# Minibinder mutations against a Bacteroidia PepSY domain-containing protein

The target was a PepSY domain-containing protein from Bacteroidia, possibly a single domain of it. Its binding site combined a polar helical stretch, a hydrophobic helical patch and neighbouring loops.

Target sequence: MRKLIILILALIPFISSCKKDKEADSNMQIREIAWNSLTEQSKSTVIIDWKQAPVTESTYNQKSVYAVVFKTSDDALLGPITVYVDILTKEVLGQALRD

Starting 94-residue minibinder: SMRELLEAVRDYVESEEYREALERMSPEEIAIAQKATIAFFAALLAELKRESKGMSPEEAAELIRMLKSTYRKASELSFEIHEEKKRRREAAQQ

Predicted starting complex, target first:
Amino acid sequence: MRKLIILILALIPFISSCKKDKEADSNMQIREIAWNSLTEQSKSTVIIDWKQAPVTESTYNQKSVYAVVFKTSDDALLGPITVYVDILTKEVLGQALRD
Amino acid sequence: SMRELLEAVRDYVESEEYREALERMSPEEIAIAQKATIAFFAALLAELKRESKGMSPEEAAELIRMLKSTYRKASELSFEIHEEKKRRREAAQQ
Repeated sequence: MRKLIILILALIPFISSCKKDKEADSNMQIREIAWNSLTEQSKSTVIIDWKQAPVTESTYNQKSVYAVVFKTSDDALLGPITVYVDILTKEVLGQALRD
Repeated sequence: SMRELLEAVRDYVESEEYREALERMSPEEIAIAQKATIAFFAALLAELKRESKGMSPEEAAELIRMLKSTYRKASELSFEIHEEKKRRREAAQQ
């Protein structure tokens, strides 16, 4: 009886440790760069947690970029905000035209 | 006509009357107005898209650009006034 309880208690640390490894995601740096490039007005329209913004690879002005997408309250009018971050330099190169 | 309607909406958004209306509102009232503004312009865009079938592609694109530009101006103005009112409220509480 007591050995079964000890075995169950030993499993708890394994469950707790799994989520911390995912926080080392390199996309978090890219999201932060993109988020910090936005005006306060643009930030006010974003309806998602910026730490969860989708990051994909794309091409912008013939450069390889990360495209960071922020859904907004006015997506129906303007579409989401998309920020392009240079893969090599980590510089913000611009934003997509919103449609 | 849709063009006449969009031009009237643009002229109102760019007017001092619109600014003065926002300046009379509380920050809470502006937040409600911002939601109503999005709904109004979304309905306008939907109607414009329905009527665009009877227009040249060039005219439809021009009117859509005018509508979206007008919405951006309204959104920017209401944000600026809302933030100024919040700053004044916070300063008065200190």

All structures and outcomes here came from a structural model, so they are plausible predictions that have not been checked by experiment.

Residues below belong to the binder unless marked as the target's. Initially, F41 and L45 on helix 3 and K68, Y71 and R72 on helix 4 gathered around target L77 and L78. I38 and Y71 met target D74, S75 hydrogen-bonded to target Q41, and F79 lay against target E40, Q41 and S44. Each design was made from and compared with the baseline, the best design up to that point.

## Design 1: P27K/F79E

P27K/F79E was predicted to be advantageous and became the baseline. On helix 4, F79 had laid a nonpolar ring on a polar surface, whereas E79 hydrogen-bonded to target T39 and S42 and made a backbone hydrogen bond with target Q41. K27 on helix 3 only grazed target E40. Elsewhere, Q34, L45 and K68 gained packing against target Q41, A76 and L77, respectively. A carboxylate probably suited the target's hydroxyls better, although neither mutation was tested alone.

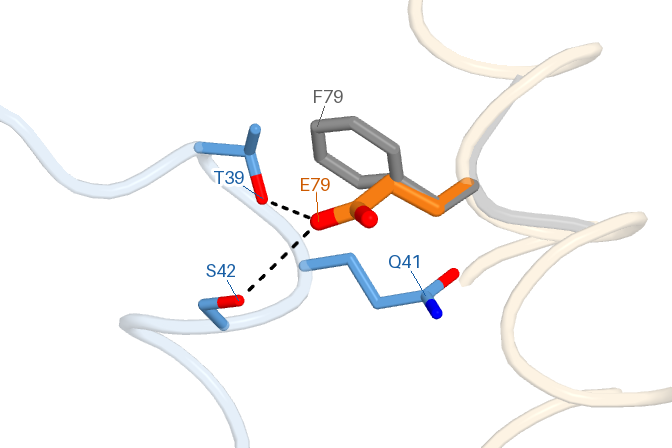
F79E near target T39, Q41 and S42, with the old binder overlaid on the new pose (old side chain gray, new orange, target residues blue). Each close-up shows one of several predicted models, with close polar atoms joined by dashes; the text follows the consensus of the predictions, so the two can differ.

## Design 2: A42D/K86H

The prediction for A42D/K86H was damaging. On helix 4, the shorter, mostly neutral histidine lost the salt bridge from K86 to target E40. D42 on helix 3 brought a charge near hydrophobic target A76 and L77, probably a poor match. S75 and E79 also lost their hydrogen bonds with target Q41.

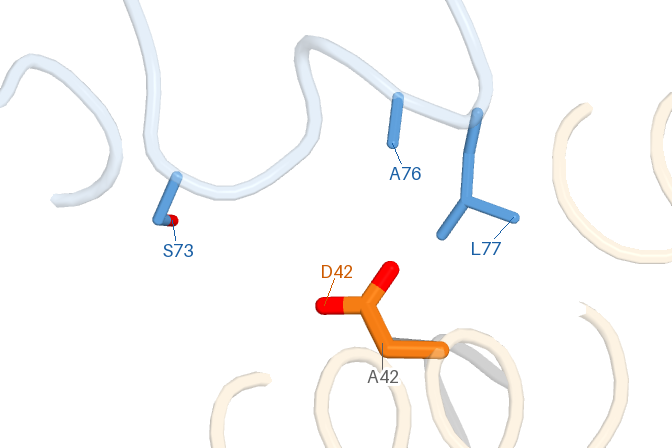
A42D beside target S73, A76 and L77.

## Design 3: K35Q/I38N/F41Y

K35Q/I38N/F41Y, all on helix 3, was predicted to be severely damaging. No reliable pose emerged, leaving the new contacts unknown. I38 had rested on target D74 and F41 on target L77, while K35 had no lasting partner. Making both packing residues more polar may have disrupted the fit.

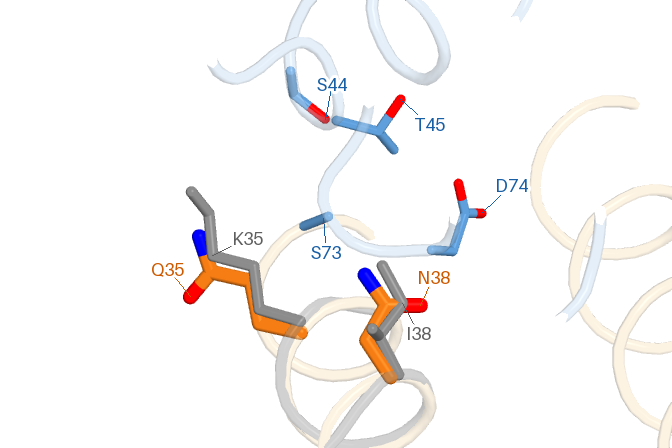
I38N and K35Q overlaid on the baseline pose, near target S44, T45, S73 and D74.

## Design 4: K68Q/S78E/E79D

On helix 4, K68Q/S78E/E79D had a strongly damaging predicted effect, and the binder could not be placed with confidence. K68 had leaned on target L77, and S78 had hydrogen-bonded to target Q41. Glutamate may have crowded the latter contact, while aspartate, one carbon shorter than E79, may have fallen short of target T39 and S42.

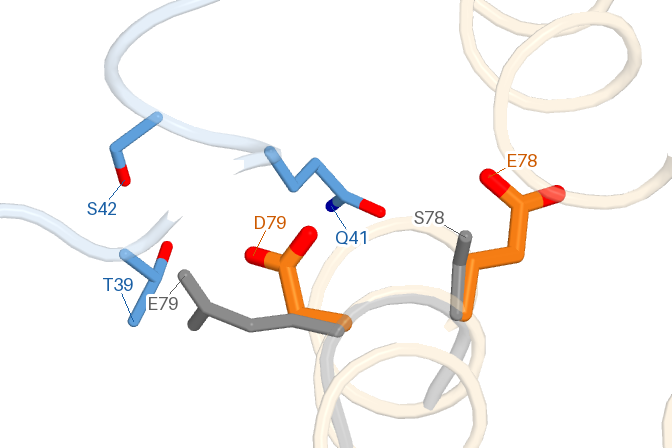
E79D and S78E overlaid on the baseline pose, near target T39, Q41 and S42.

## Design 5: K27Y/R72Q

K27Y/R72Q was predicted to be highly damaging, with no dependable complex. K27 had been peripheral, but R72 on helix 4 had lain against target L78 and hydrogen-bonded to the backbone of target R98. Glutamine perhaps lacked the reach to do both, though the new tyrosine could also have contributed.

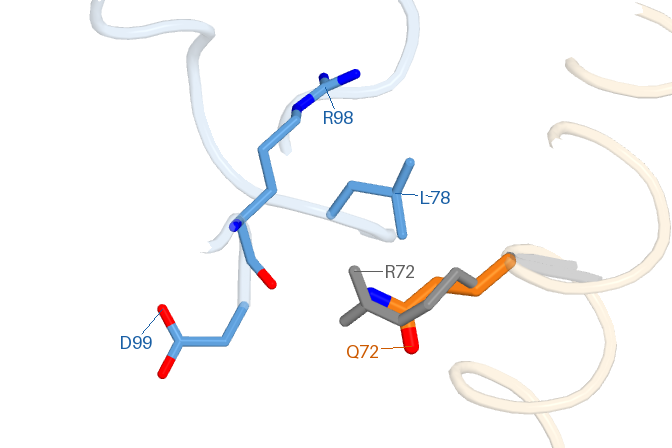
R72Q overlaid on the baseline pose, near target L78, R98 and D99.

## Design 6: Y71F/E83R

Y71F/E83R came out as severely damaging in the prediction, and its pose was uncertain. On helix 4, Y71 had covered target L77 and L78 while hydrogen-bonding to target D74. Phenylalanine kept the ring but lacked the hydroxyl, a plausible cost. Reversing the charge of E83, which had touched target T39, may have added to it.

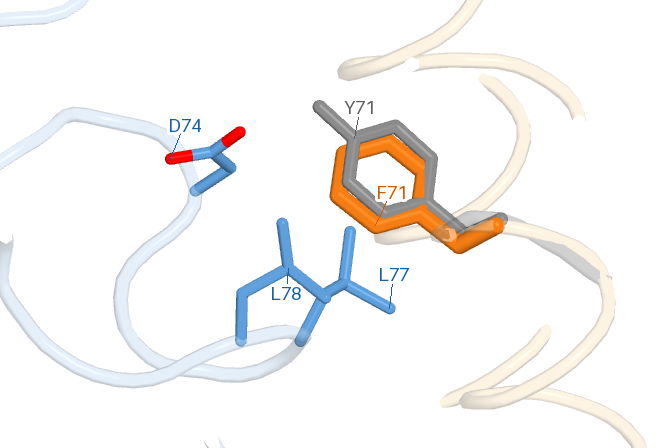
Y71F overlaid on the baseline pose, near target D74, L77 and L78.

## Design 7: P57A/S78T

P57A/S78T was predicted to be damaging. Position 57 on helix 4 had no steady target contact before or after. T78 pressed against target Q41 where serine had hydrogen-bonded, and the bonds from S75 to target Q41 and from E79 to target S42 also disappeared. The extra methyl group probably disturbed a closely fitted polar network.

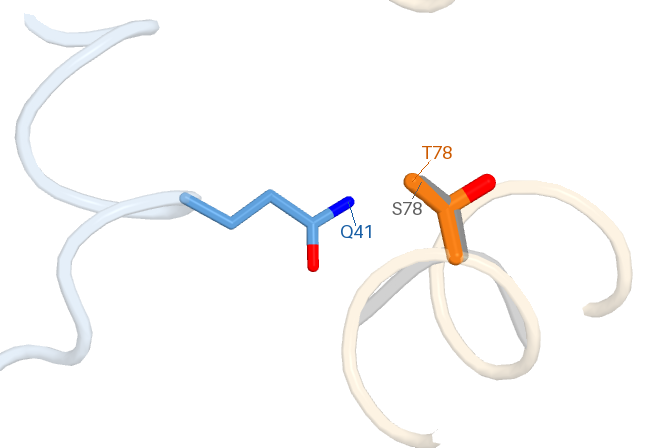
S78T beside target Q41.

## Design 8: I38V/K68A

A strongly damaging effect was predicted for I38V/K68A, which gave no trustworthy pose. Both mutations trimmed side chains that had rested on the target, I38 on target D74 and K68 on target L77. Lysine's long carbon chain can serve as a hydrophobic surface, so lost packing was plausible at either position.

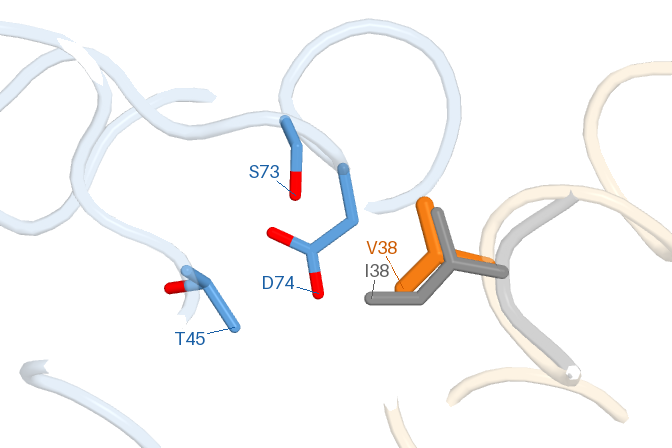
I38V overlaid on the baseline pose, near target T45, S73 and D74.

## Design 9: A31R/Q34F/R65E

A31R/Q34F/R65E was predicted to be advantageous, and all three mutations entered the baseline. On helix 3, F34 lay against target Q41 as glutamine had, perhaps offering a broader, more rigid surface. Positions 31 (helix 3) and 65 (helix 4) had no steady target contact before or after, and I38 lost its packing on target D74. The contacts did not clearly explain the gain.

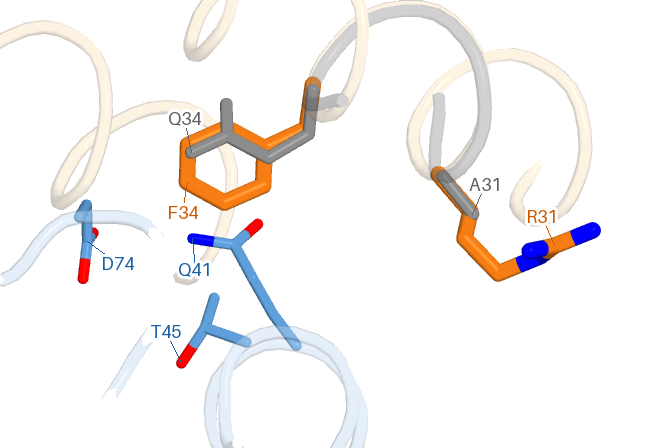
Q34F and A31R with target Q41, T45 and D74.

## Design 10: A42V/K68S/E79K

The prediction for A42V/K68S/E79K was highly damaging, without a reliable pose. Lysine at 79 could not accept hydrogen bonds from target T39 and S42 as glutamate could, and serine at 68 probably could not reach target L77. Any effect of valine at 42, beside that same leucine, could not be separated out.

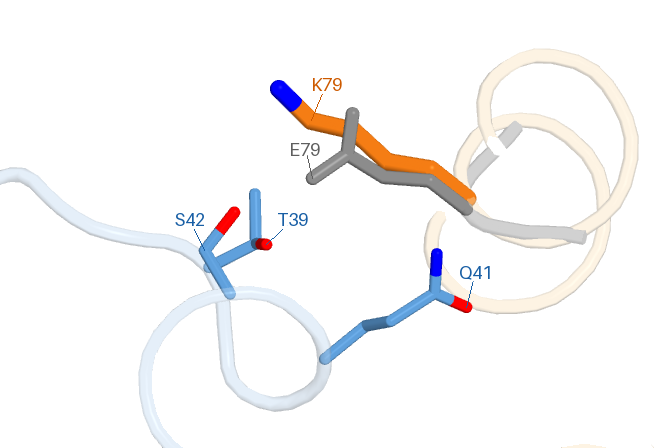
E79K overlaid on the baseline pose, near target T39, Q41 and S42.

## Design 11: R50E/S52A/E65R

R50E/S52A/E65R was predicted to be tolerated, with essentially no change, and the baseline was kept. Positions 50 and 52 on helix 3 and 65 on helix 4 made no lasting target contact in either form, which probably explained why even two charge reversals mattered little.

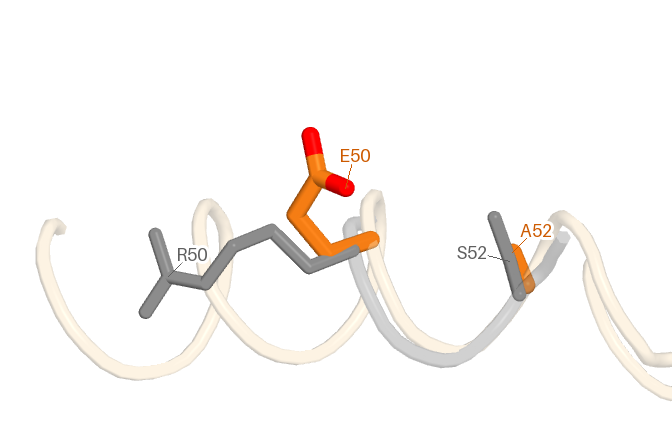
R50E and S52A, with no target residue close enough to draw.

## Design 12: F34L/H82R

F34L/H82R was predicted to be severely damaging and left the binder's placement uncertain. It removed two rings, F34 against target Q41 and H82, on helix 4, against target E40. Although arginine can pair with glutamate, flat packing surfaces may have mattered more here than added charge.

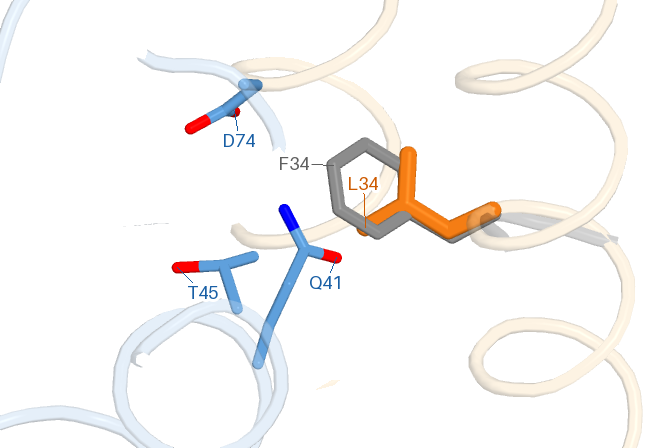
F34L overlaid on the baseline pose, near target Q41, T45 and D74.

## Design 13: F41Y/K68R/S75A

For F41Y/K68R/S75A, the predicted effect was strongly damaging, with no credible pose. F41 and K68 had both contacted target L77, where an added hydroxyl or a broad guanidinium group may have fitted poorly. S75 had made a backbone hydrogen bond with target Q41, and alanine removed its hydroxyl from that polar region.

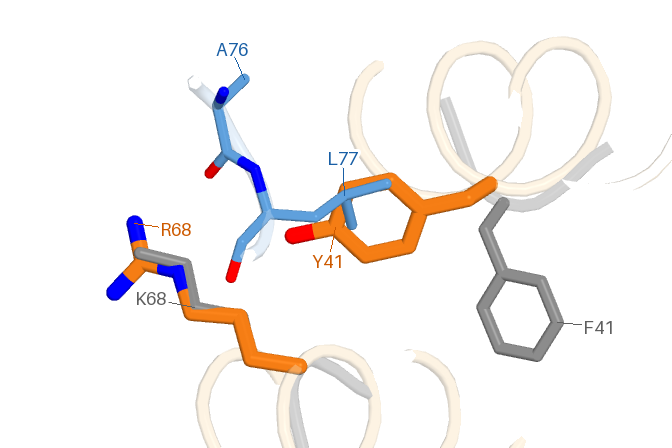
K68R and F41Y overlaid on the baseline pose, near target A76 and L77.

## Design 14: S78H/K86R

S78H/K86R was predicted to be damaging. H78 only brushed target Q41, losing serine's hydrogen bond, and R86 lost the salt bridge to target E40 despite keeping its charge. E79, H82 and E83 also lost contacts with target S42, E40 and T39, respectively, suggesting that the larger side chains unsettled this end of helix 4. New packing of F34 on target T45 and I38 on target D74 apparently did not compensate.

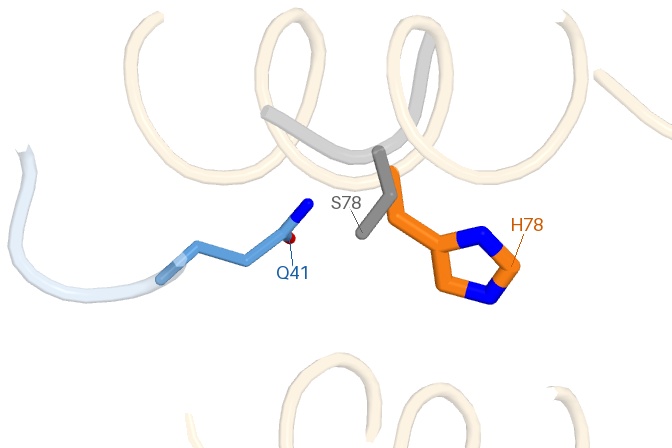
S78H beside target Q41.

## Design 15: I38H/S75L/K86S

A severely damaging outcome was predicted for I38H/S75L/K86S, and no dependable complex emerged. Leucine may have crowded target Q41, the hydrogen-bond partner of S75, while serine at 86 could not form a salt bridge with target E40. Histidine added a polar ring where I38 had lightly touched target T45, S73, D74 and L77.

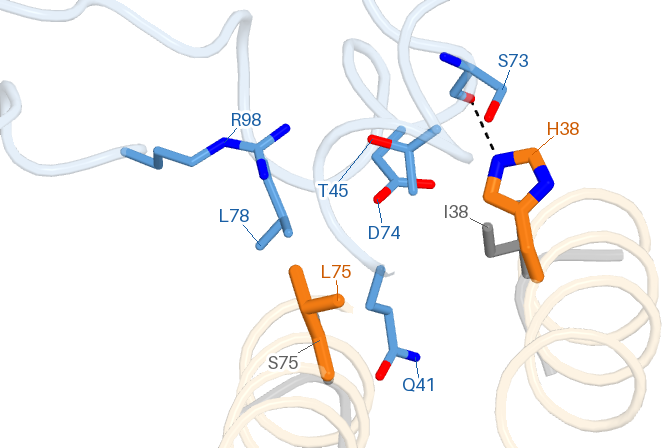
I38H and S75L overlaid on the baseline pose, near target Q41, T45, S73, D74, L78 and R98.

## Design 16: I30L/A42L/H82Y

I30L/A42L/H82Y was predicted to be advantageous and was carried forward as the baseline. L42 packed against target L77, which alanine had hardly reached. Y82 kept histidine's packing on target E40 and added a hydrogen bond to it, while F34 gained contact with target T45. Position 30 on helix 3 still had no steady target contact. Better hydrophobic cover and the new bond probably helped, but their shares were unknown.

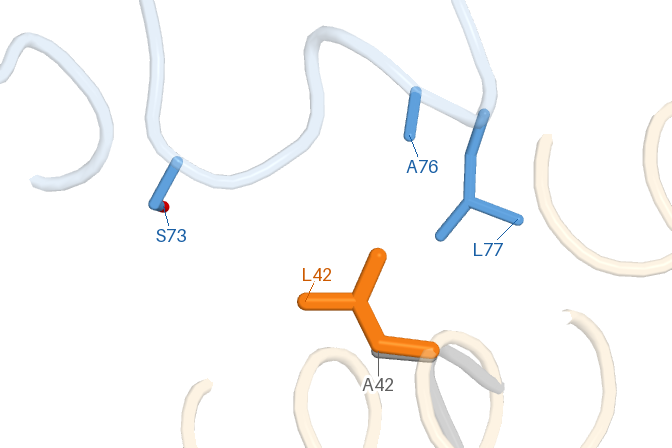
A42L beside target S73, A76 and L77.

## Design 17: F34N/K68W/E79H

F34N/K68W/E79H was predicted to be highly damaging, with no reliable pose. Asparagine removed the ring that had covered target Q41 and T45, and histidine replaced the carboxylate bonded to target T39 and S42. Tryptophan, though hydrophobic, may have been too bulky beside target L77.

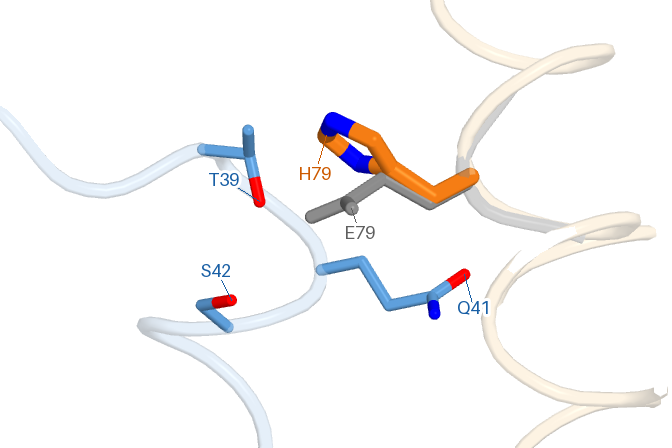
E79H overlaid on the baseline pose, near target T39, Q41 and S42.

## Combined mutations: P27K/I30L/A31R/Q34F/A42L/R65E/F79E/H82Y

Design 16, which also carried the mutations of designs 1 and 9, was the best overall. It was predicted to be far better than the start, with a confidently modelled interface in which R31 also formed a salt bridge with target E40.

Final sequence: SMRELLEAVRDYVESEEYREALERMSKEELRIAFKATIAFFLALLAELKRESKGMSPEEAAELIEMLKSTYRKASELSEEIYEEKKRRREAAQQ

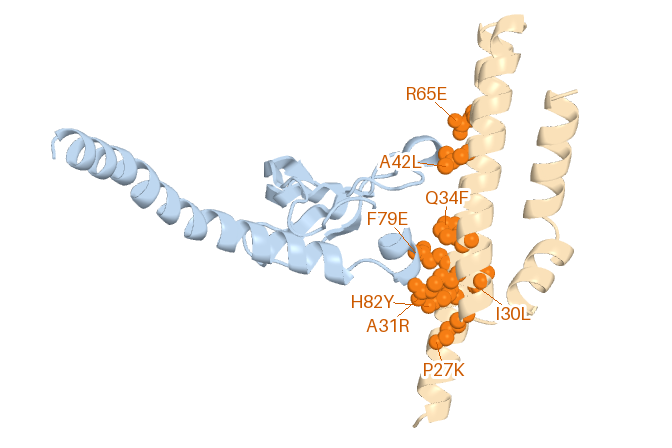
The whole final complex, with the target pale blue, the binder pale orange and side chains that differ from the start as orange spheres.

## What this target wants from a binder

At the patch formed by target A76, L77 and L78, the predictions favored hydrophobic cover from F41, L42 and L45, together with the long side chains of K68 and R72. Y71 and R72 combined packing with hydrogen bonds, to target D74 and the backbone of target R98, respectively.

Along the polar stretch, they favored glutamate at 79 for target T39 and S42, and small serines at 75 and 78 with an aromatic ring at 34 for target Q41. R31, Y82 and K86 supplied positive charges and hydrogen bonding around target E40, while E83 rested on target T39.

The predictions disfavored designs that added polarity near target L77, enlarged S75 or S78, or replaced I38, K68, E79 or K86, even conservatively. Because mutations always came in groups, each of these preferences remained an inference.